The starting design is an antibody Fv, with VH and VL chains, that has no reliably modelled position on its target, the preprotein translocase subunit SecB from Eubacteriales. Every structure and effect described here comes from a structure prediction model, and no binding was measured.

Target sequence: MKLDKKHYHSIQLKKIQLISLKSTYNESNEGLEGNVPLSISLKNAGEVTDRNKGVCYLQVNIGSENKESELFNVEIVYKGFCESSVDISEKDLKFYLEVQSIPMLWAYARESINNIIVKMGLPPIILPAVNINEIIGEIIREDKMKED

Starting design: VH: DVQLQESGPSLVKPSQTLSLTCSVTGDSDGRFFPSWIRKFPGNRLEYMGYVISEDDTYYNPSLKSRISITRDTSKNQYYLDLNSVTTEDTATYYCANLAGGYWGQGTLVTVSA VL: DIVLTQSPATLSVTPGNSVSLSCRASQSVKNSLHWYQQKSHESPRLLIKAARFLESGIPSRFSGSGSGTDFTLSINSVETEDFGMYFCQQSDDDPRTFGGGTKLEIK

Predicted structure:
Amino acid sequence: MKLDKKHYHSIQLKKIQLISLKSTYNESNEGLEGNVPLSISLKNAGEVTDRNKGVCYLQVNIGSENKESELFNVEIVYKGFCESSVDISEKDLKFYLEVQSIPMLWAYARESINNIIVKMGLPPIILPAVNINEIIGEIIREDKMKED
Amino acid sequence: DVQLQESGPSLVKPSQTLSLTCSVTGDSDGRFFPSWIRKFPGNRLEYMGYVISEDDTYYNPSLKSRISITRDTSKNQYYLDLNSVTTEDTATYYCANLAGGYWGQGTLVTVSA
Amino acid sequence: DIVLTQSPATLSVTPGNSVSLSCRASQSVKNSLHWYQQKSHESPRLLIKAARFLESGIPSRFSGSGSGTDFTLSINSVETEDFGMYFCQQSDDDPRTFGGGTKLEIK
Repeated sequence: MKLDKKHYHSIQLKKIQLISLKSTYNESNEGLEGNVPLSISLKNAGEVTDRNKGVCYLQVNIGSENKESELFNVEIVYKGFCESSVDISEKDLKFYLEVQSIPMLWAYARESINNIIVKMGLPPIILPAVNINEIIGEIIREDKMKED
Repeated sequence: DVQLQESGPSLVKPSQTLSLTCSVTGDSDGRFFPSWIRKFPGNRLEYMGYVISEDDTYYNPSLKSRISITRDTSKNQYYLDLNSVTTEDTATYYCANLAGGYWGQGTLVTVSA
Repeated sequence: DIVLTQSPATLSVTPGNSVSLSCRASQSVKNSLHWYQQKSHESPRLLIKAARFLESGIPSRFSGSGSGTDFTLSINSVETEDFGMYFCQQSDDDPRTFGGGTKLEIK
């Protein structure tokens, strides 16, 4: 399928910035064998910055559920700059950026984390895809609870 | 770079209308969402109102029908009118973009007889 | 209106020490809480957006944490230019509101 402008969403990611990267490799925990479960957590936000413009943030933390035997830890933060080609209210834009911050930035975070892990001398890790419908559902449920 | 500057009178008498102008430079796309914020003598900050979309402006209910925010996009200027002022409206008035990254220098307006 | 309660009202610190400033919201604001600094005779300066994300040009000694109702601004190794007022501000609900501020002053 050839893409043209009718296939594009009105809100587009225009610029991506890596704003923070912290990583640690713990040599003292080398050789602690076994399938140590990974701990992956996300923190996200969407904020309107100007008329039809906003930013989204994604922080990803990955490490071990068992901190005493943790072999590595990575924290990465991406900031995405978004623009709408049509007029949109601040409230609607903020909601879109809030729900879309993860799907817009997650692939970039996954690639960066995988690259870092390989540089630590570890096998590549393919981070999971996220269920955007579940994320949207949680955001909507949280908003309704506030109204109650 | 985007720059904002407030201008208007520094002294207004009670019952009159306070009128301020926010001049915006460096916004070539005309996509600036204006807001007006004031700081009272006791260091309390208050959002007075802000543009939500092209056709929609939010006004703080505490100001009700006393406030009007208008604009002239051809001049890159935004206007605040606050009617029927009292001495309790004495404050430093700021214009800022909605996200809060750009603020004017502020202008002190004193309401007194 | 969402009330933001900042504590302490005044915080005295010797340069080089670290401090934490608290902001508590009357209801959840999720991550839509922002931190501003205002020095004497200056306009407010945005430090942290959305609870934890540092604005461009803000020194890394500043950090933010929390979500929901309880938020913290931390300043690691306070410098003399850090003295002034600090405000939290929420953008989750209209009207947007500010906290009452914390004054950071030299001990």

Residues are numbered sequentially along each chain, not by an antibody scheme. Binder residues carry a VH or VL label, and all others belong to the target. Each mutant is compared with the parent sequence, meaning the best design up to that point.

What does VH F33Y, in CDR-H1, do to the starting design?

Prediction: It is favored by the calculation. The Fv now takes up a defined position, with VH Y33 resting against target D50 and R51. Tyrosine keeps the aromatic ring and adds a hydroxyl, which plausibly suits these charged neighbors. This mutant becomes the parent sequence.

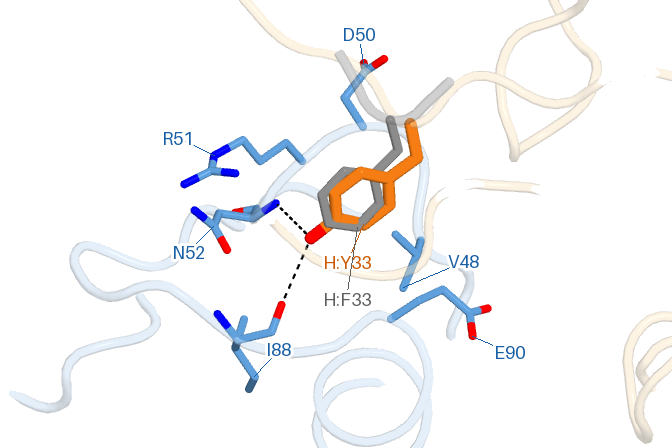
VH F33Y near target D50, R51 and E90, with the old side chain gray, the new one orange and target residues blue. These views use one predicted model apiece and draw its polar contacts as dashes; a bond that most other predictions lack is treated as absent in the text.

How does VL R52L, in CDR-L2, fare?

Prediction: It is expected to hurt. VL R52 lies against target K43, one positive charge beside another, yet the leucine mutant has no dependable pose. Relieving that repulsion might seem useful, and the contacts do not explain the result. Arginine stays.

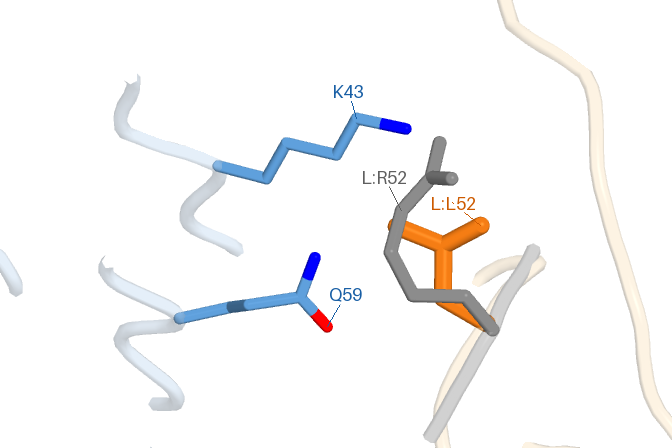
VL R52L with target K43 and Q59.

What happens when VH R31E (CDR-H1), VL N31L (CDR-L1) and VL R96Y (CDR-L3) are combined?

Prediction: The mutant is far inferior by the score and cannot be placed with confidence. In the parent sequence, VH R31 sits against the similarly charged target R51, VL N31 grazes N44, and VL R96 forms a salt bridge with E90. Losing that bridge is a plausible cost, but no substitution is isolated. None is kept.

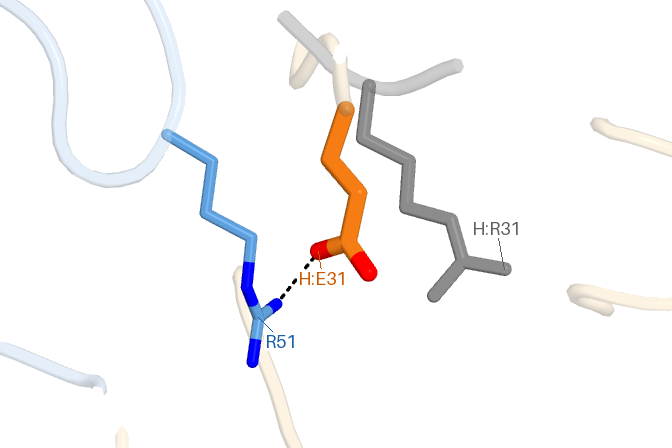
VH R31E with target R51.

What is the effect of VL R52K?

Prediction: It is strongly disfavored by the calculation. Lysine preserves the positive charge that arginine holds beside target K43, but the pose becomes uncertain. Since both a neutral and a positive replacement fall short in this parent sequence, charge alone cannot explain the preference. Arginine again stays.

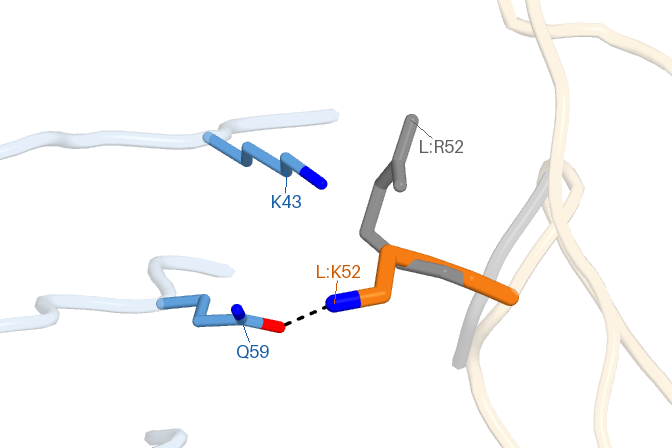
VL R52K with target K43 and Q59.

How does the design respond to VL S32A, in CDR-L1?

Prediction: The substitution is expected to hurt. VL S32 hydrogen-bonds to K94 on a target helix, and the alanine mutant has no settled placement. Alanine is serine without its hydroxyl, which suggests that this small polar group helps locate the loop. Serine is retained.

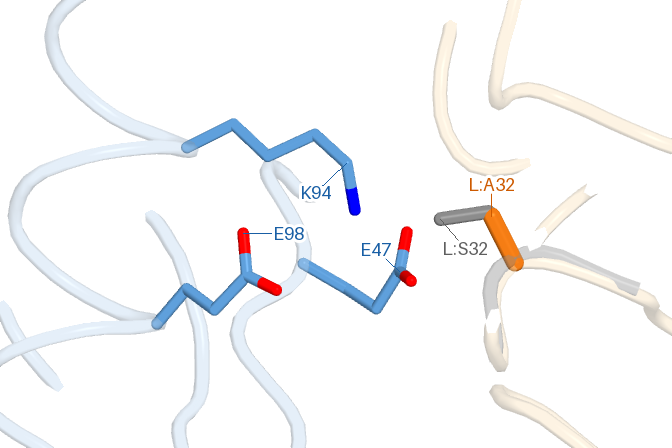
VL S32A with target E47, K94 and E98.

What comes of making VH R31N on its own?

Prediction: The mutant is superior by the score. Where arginine crowds the positive target R51, VH N31 makes a backbone-to-backbone hydrogen bond with it and packs against K53. VL A50 also gains contact with E47. A shorter, neutral side chain probably lets the loop approach this basic patch more easily. The mutant becomes the parent sequence.

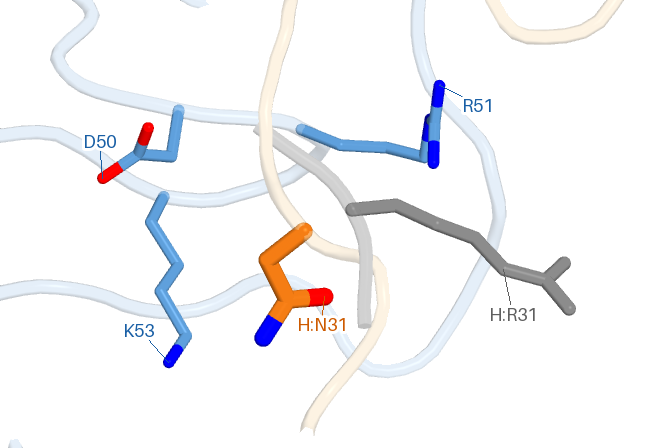
VH R31N with target D50, R51 and K53.

How do VH I52F (CDR-H2), VH L98F (CDR-H3) and VL R52L perform together?

Prediction: The set is favored by the calculation and carried forward. VH I52 has a backbone hydrogen bond with target E90, whereas VH F52 packs against D50, R51 and E90 and bonds through its backbone to R51. VH F98 keeps leucine's contact with E90 and also covers V48 and T49. VL L52 still lies against K43, without the repulsion.

Elsewhere, VH Y50 meets E90, VH A99 forms a backbone-to-backbone hydrogen bond with T49, and VL S32 bonds to E47. Target R51 loses its backbone bond to VH N31 and a salt bridge to VH E54. The larger rings may fill the interface better, but credit cannot be divided. VL R52L, disfavored alone earlier, could be a passenger or could suit the new arrangement.

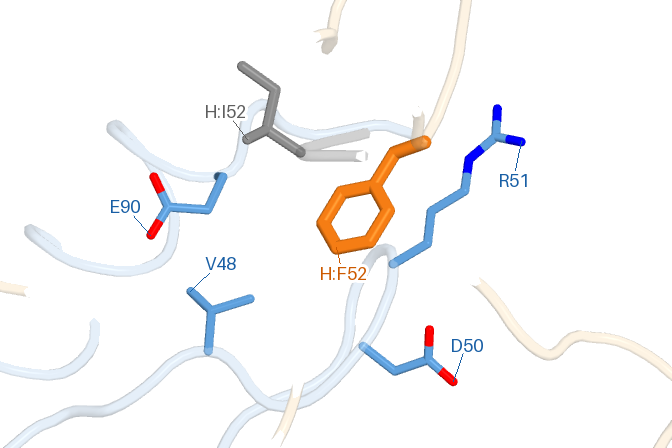
VH I52F with target V48, D50, R51 and E90, the old binder laid onto the new pose.

What does VL S32I do in this parent sequence?

Prediction: It is expected to hurt a great deal. Serine now hydrogen-bonds to both target E47 and K94, while isoleucine leaves the model unsure where the Fv sits. As with alanine, the hydroxyl is missing, and a branched hydrocarbon may also crowd these charged residues. Serine remains.

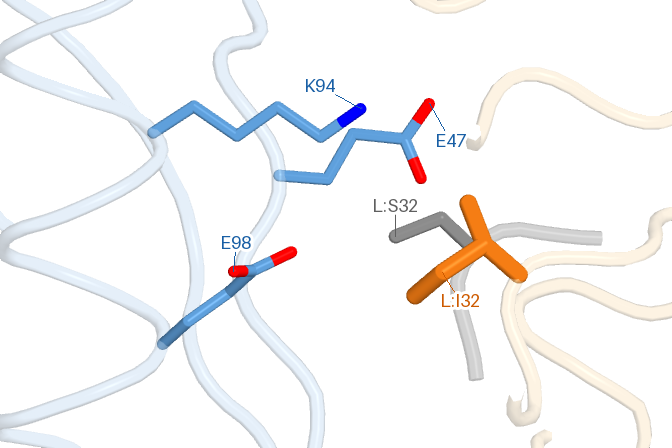
VL S32I with target E47, K94 and E98.

What follows from VH Y33F, a return to the starting residue?

Prediction: The reversal is disfavored by the calculation. Tyrosine packs against target R51, and phenylalanine touches both D50 and R51. However, VH Y50 loses E90, VH F98 loses T49, and the backbone bond between VH A99 and T49 disappears. The hydroxyl may help set the position of the surrounding loops. Tyrosine is kept.

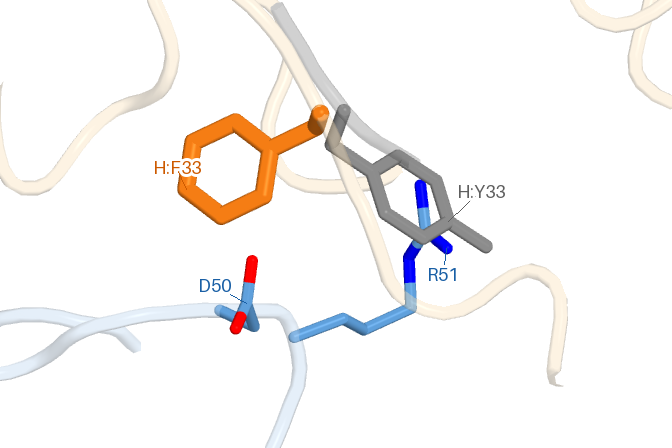
VH Y33F with target D50 and R51.

How does a mutant with VH F52V and VH S53D, both in CDR-H2, plus VL N31V compare?

Prediction: It is far inferior by the score, with no trustworthy pose. In the parent sequence, VH F52 spans target D50, R51 and E90, VH S53 only brushes R51, and VL N31 hydrogen-bonds to the N44 backbone. Valine can supply neither the ring's breadth nor asparagine's side-chain bond, though either loss, or the added charge, could be responsible. All are discarded.

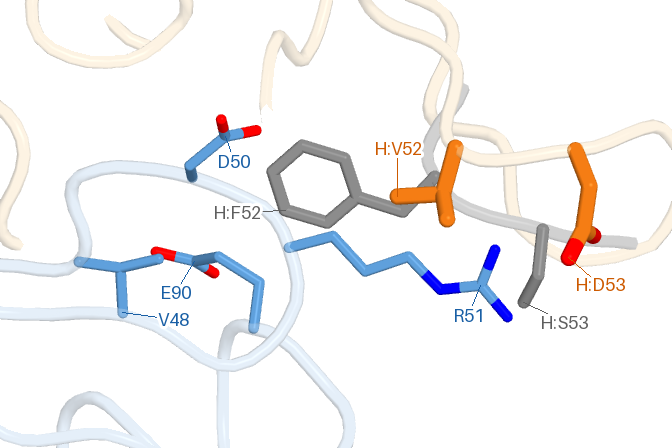
VH F52V and VH S53D with target V48, D50, R51 and E90, the mutant laid onto the earlier design's pose.

What is the result of VH Y33W together with VH F98Y and VH A99G in CDR-H3?

Prediction: The calculation finds little difference. VH W33 extends tyrosine's packing from target R51 to D50 and E90, and adds a backbone hydrogen bond to D50. VH Y98 keeps the V48, T49 and E90 contacts and hydrogen-bonds to E90. VH G99 preserves the backbone bond to T49 but gives up alanine's packing.

VH N31 gains contact with R51 and K53, and VH N97 bonds to the T49 backbone. Meanwhile VH Y50 loses E90, and VH F52 loses its D50 contact and R51 bond. Gains and losses appear to balance, and the parent sequence stands.

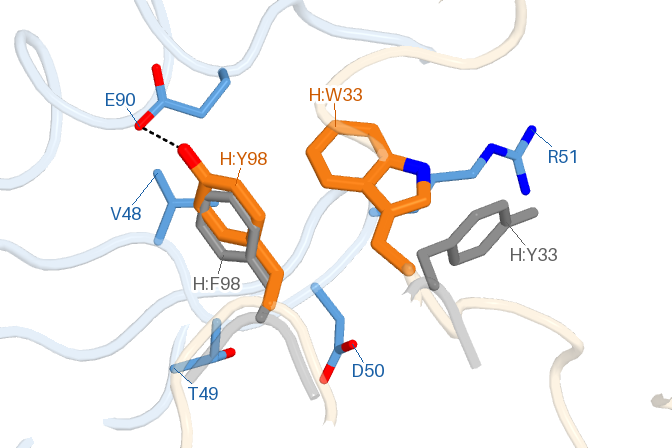
VH F98Y and VH Y33W with target V48, T49, D50, R51 and E90.

What about VH N31R combined with VL K30G and VL N31Y in CDR-L1?

Prediction: The mutant is about level by the score. Either residue at VH 31 only skims target D50. VL K30 forms salt bridges with E98 and D143 and packs against E142, though it is near the positive K146; glycine merely grazes K146. VL Y31 trades the N44 backbone bond for packing against K43.

VL S28 also loses its hydrogen bond to E142. In CDR-L3, VL D92 gains contact with K146, and VL D92 and VL D94 no longer lie close to the acidic D143 and E90, respectively. These mixed changes may cancel, and none is adopted.

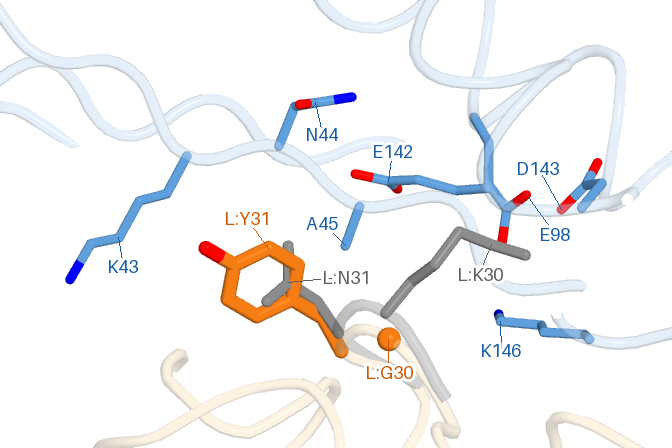
VL K30G and VL N31Y with target K43, N44, E98, E142, D143 and K146.

What does VL N31Y do alone?

Prediction: It is expected to help. Tyrosine again replaces the bond to the target N44 backbone with packing against K43, and VL F53 gains contact with I19. An aromatic ring can lie along a lysine's hydrocarbon stem, which may explain the gain. The previous mutant's other substitutions apparently offset this benefit, perhaps through the lost VL K30 salt bridges. VL N31Y joins the parent sequence.

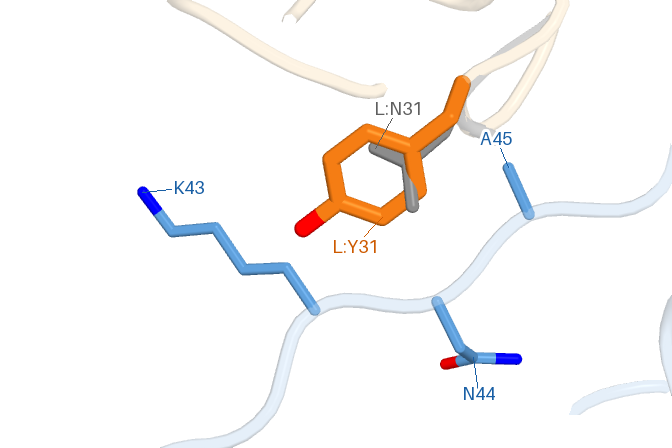
VL N31Y with target K43, N44 and A45.

How does VL D93S, in CDR-L3, affect the design?

Prediction: It is expected to make little difference. Aspartate has no consistent target contact, and serine only just reaches K146. The position seems too peripheral for this change of charge to matter, so the parent sequence is unchanged.

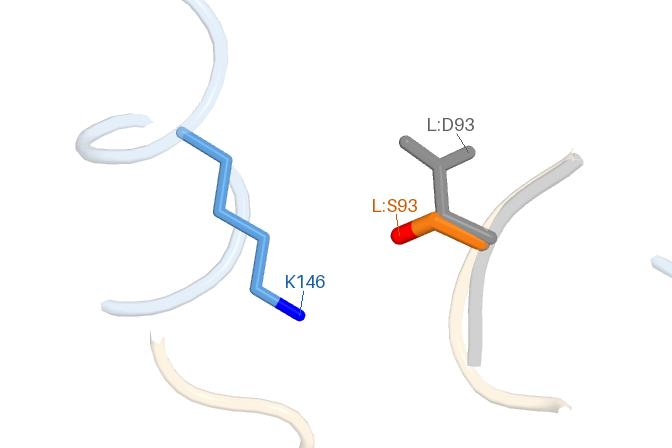
VL D93S with target K146.

What happens with VH F52G and VH D56N in CDR-H2, plus VL F53I in CDR-L2?

Prediction: The combination is heavily disfavored by the calculation, and no clear pose emerges. In the parent sequence, VH F52 covers target D50, R51 and E90, while VH D56 touches S89 and hydrogen-bonds to the E90 backbone. VL F53 lies across I19, Y57, Q59 and V77. Removing a ring from each chain probably sacrifices much packing, though the individual costs are unknown. Nothing is carried forward.

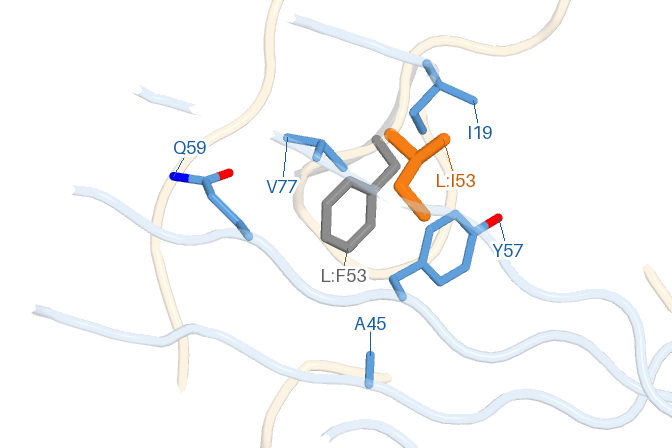
VL F53I with target I19, Y57, Q59 and V77, the mutant laid onto the earlier design's pose.

How does VH A99T compare with the parent sequence?

Prediction: It is far inferior by the score. Threonine still touches target T49 but loses alanine's backbone-to-backbone hydrogen bond. VH Y50 also parts from E90, and VL F53 from I19. Since glycine preserves that bond in an earlier mutant, a branched side chain may be too bulky for the backbones to meet. Alanine stays.

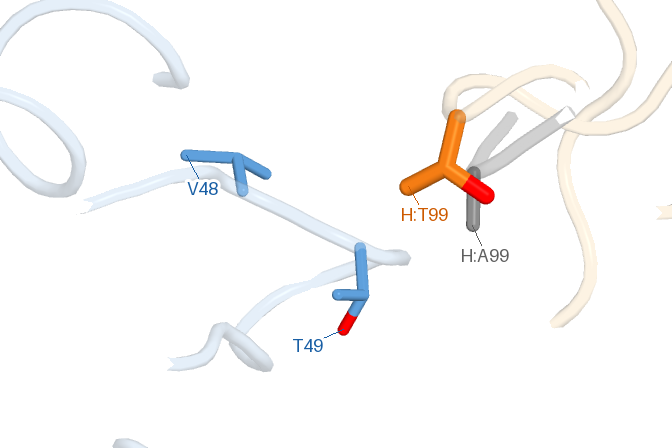
VH A99T with target V48 and T49.

What is the outcome of VL F53V?

Prediction: It is expected to hurt substantially. Valine retains contact with target I19 and Y57 but no longer reaches Q59 or V77. Farther away, the VH Y50 contact with E90 is lost, as are the backbone bonds from VH F52 to R51 and VH A99 to T49. The broad ring seems to steady the whole Fv on this largely hydrophobic patch. Phenylalanine is retained.

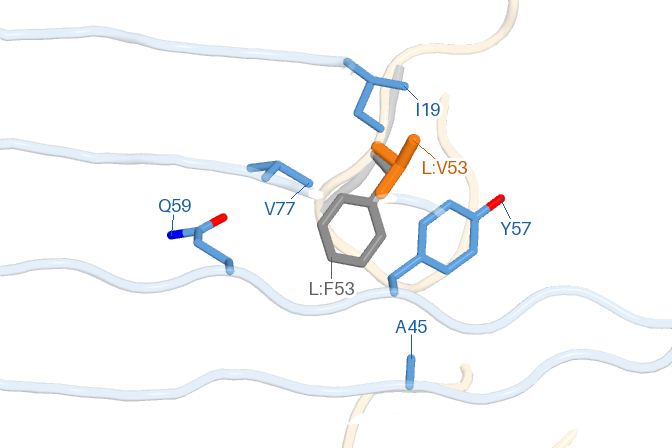
VL F53V with target I19, Y57, Q59 and V77.

The best design overall carries VH R31N, F33Y, I52F and L98F, with VL N31Y and R52L. It is far superior to the start by the score, and its interface is modelled with confidence.

Final design: VH: DVQLQESGPSLVKPSQTLSLTCSVTGDSDGNFYPSWIRKFPGNRLEYMGYVFSEDDTYYNPSLKSRISITRDTSKNQYYLDLNSVTTEDTATYYCANFAGGYWGQGTLVTVSA VL: DIVLTQSPATLSVTPGNSVSLSCRASQSVKYSLHWYQQKSHESPRLLIKAALFLESGIPSRFSGSGSGTDFTLSINSVETEDFGMYFCQQSDDDPRTFGGGTKLEIK

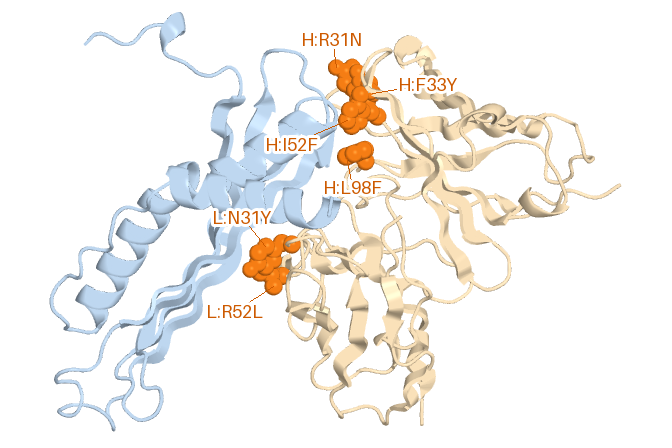
The whole final complex, with the target pale blue, the binder pale orange and side chains that differ from the start as orange spheres.

For this target, the predictions favor aromatic VH side chains around V48 to R51 and E90. Tyrosine at VH 33 packs against D50 and R51 and, in the final model, hydrogen-bonds to R51. VH Y50, VH F52 and VH F98 surround E90, although none is tested alone. A small residue at VH 99 permits backbone pairing with T49, and neutral asparagine is preferred to arginine at VH 31 when changed alone.

On VL, the predictions favor a broad ring at 53 over the I19, Y57, Q59 and V77 patch, tyrosine at 31 against K43, and serine at 32 between E47 and K94. Positive side chains at VL 30, facing E98 and D143, and VL 96, facing E90, supply modelled salt bridges that appear worth preserving, though the evidence comes from combined substitutions. The preference at VL 52 remains uncertain. The calculations argue against shrinking the interface rings, removing the hydroxyl at VH 33 or VL 32, and adding a branched side chain at VH 99.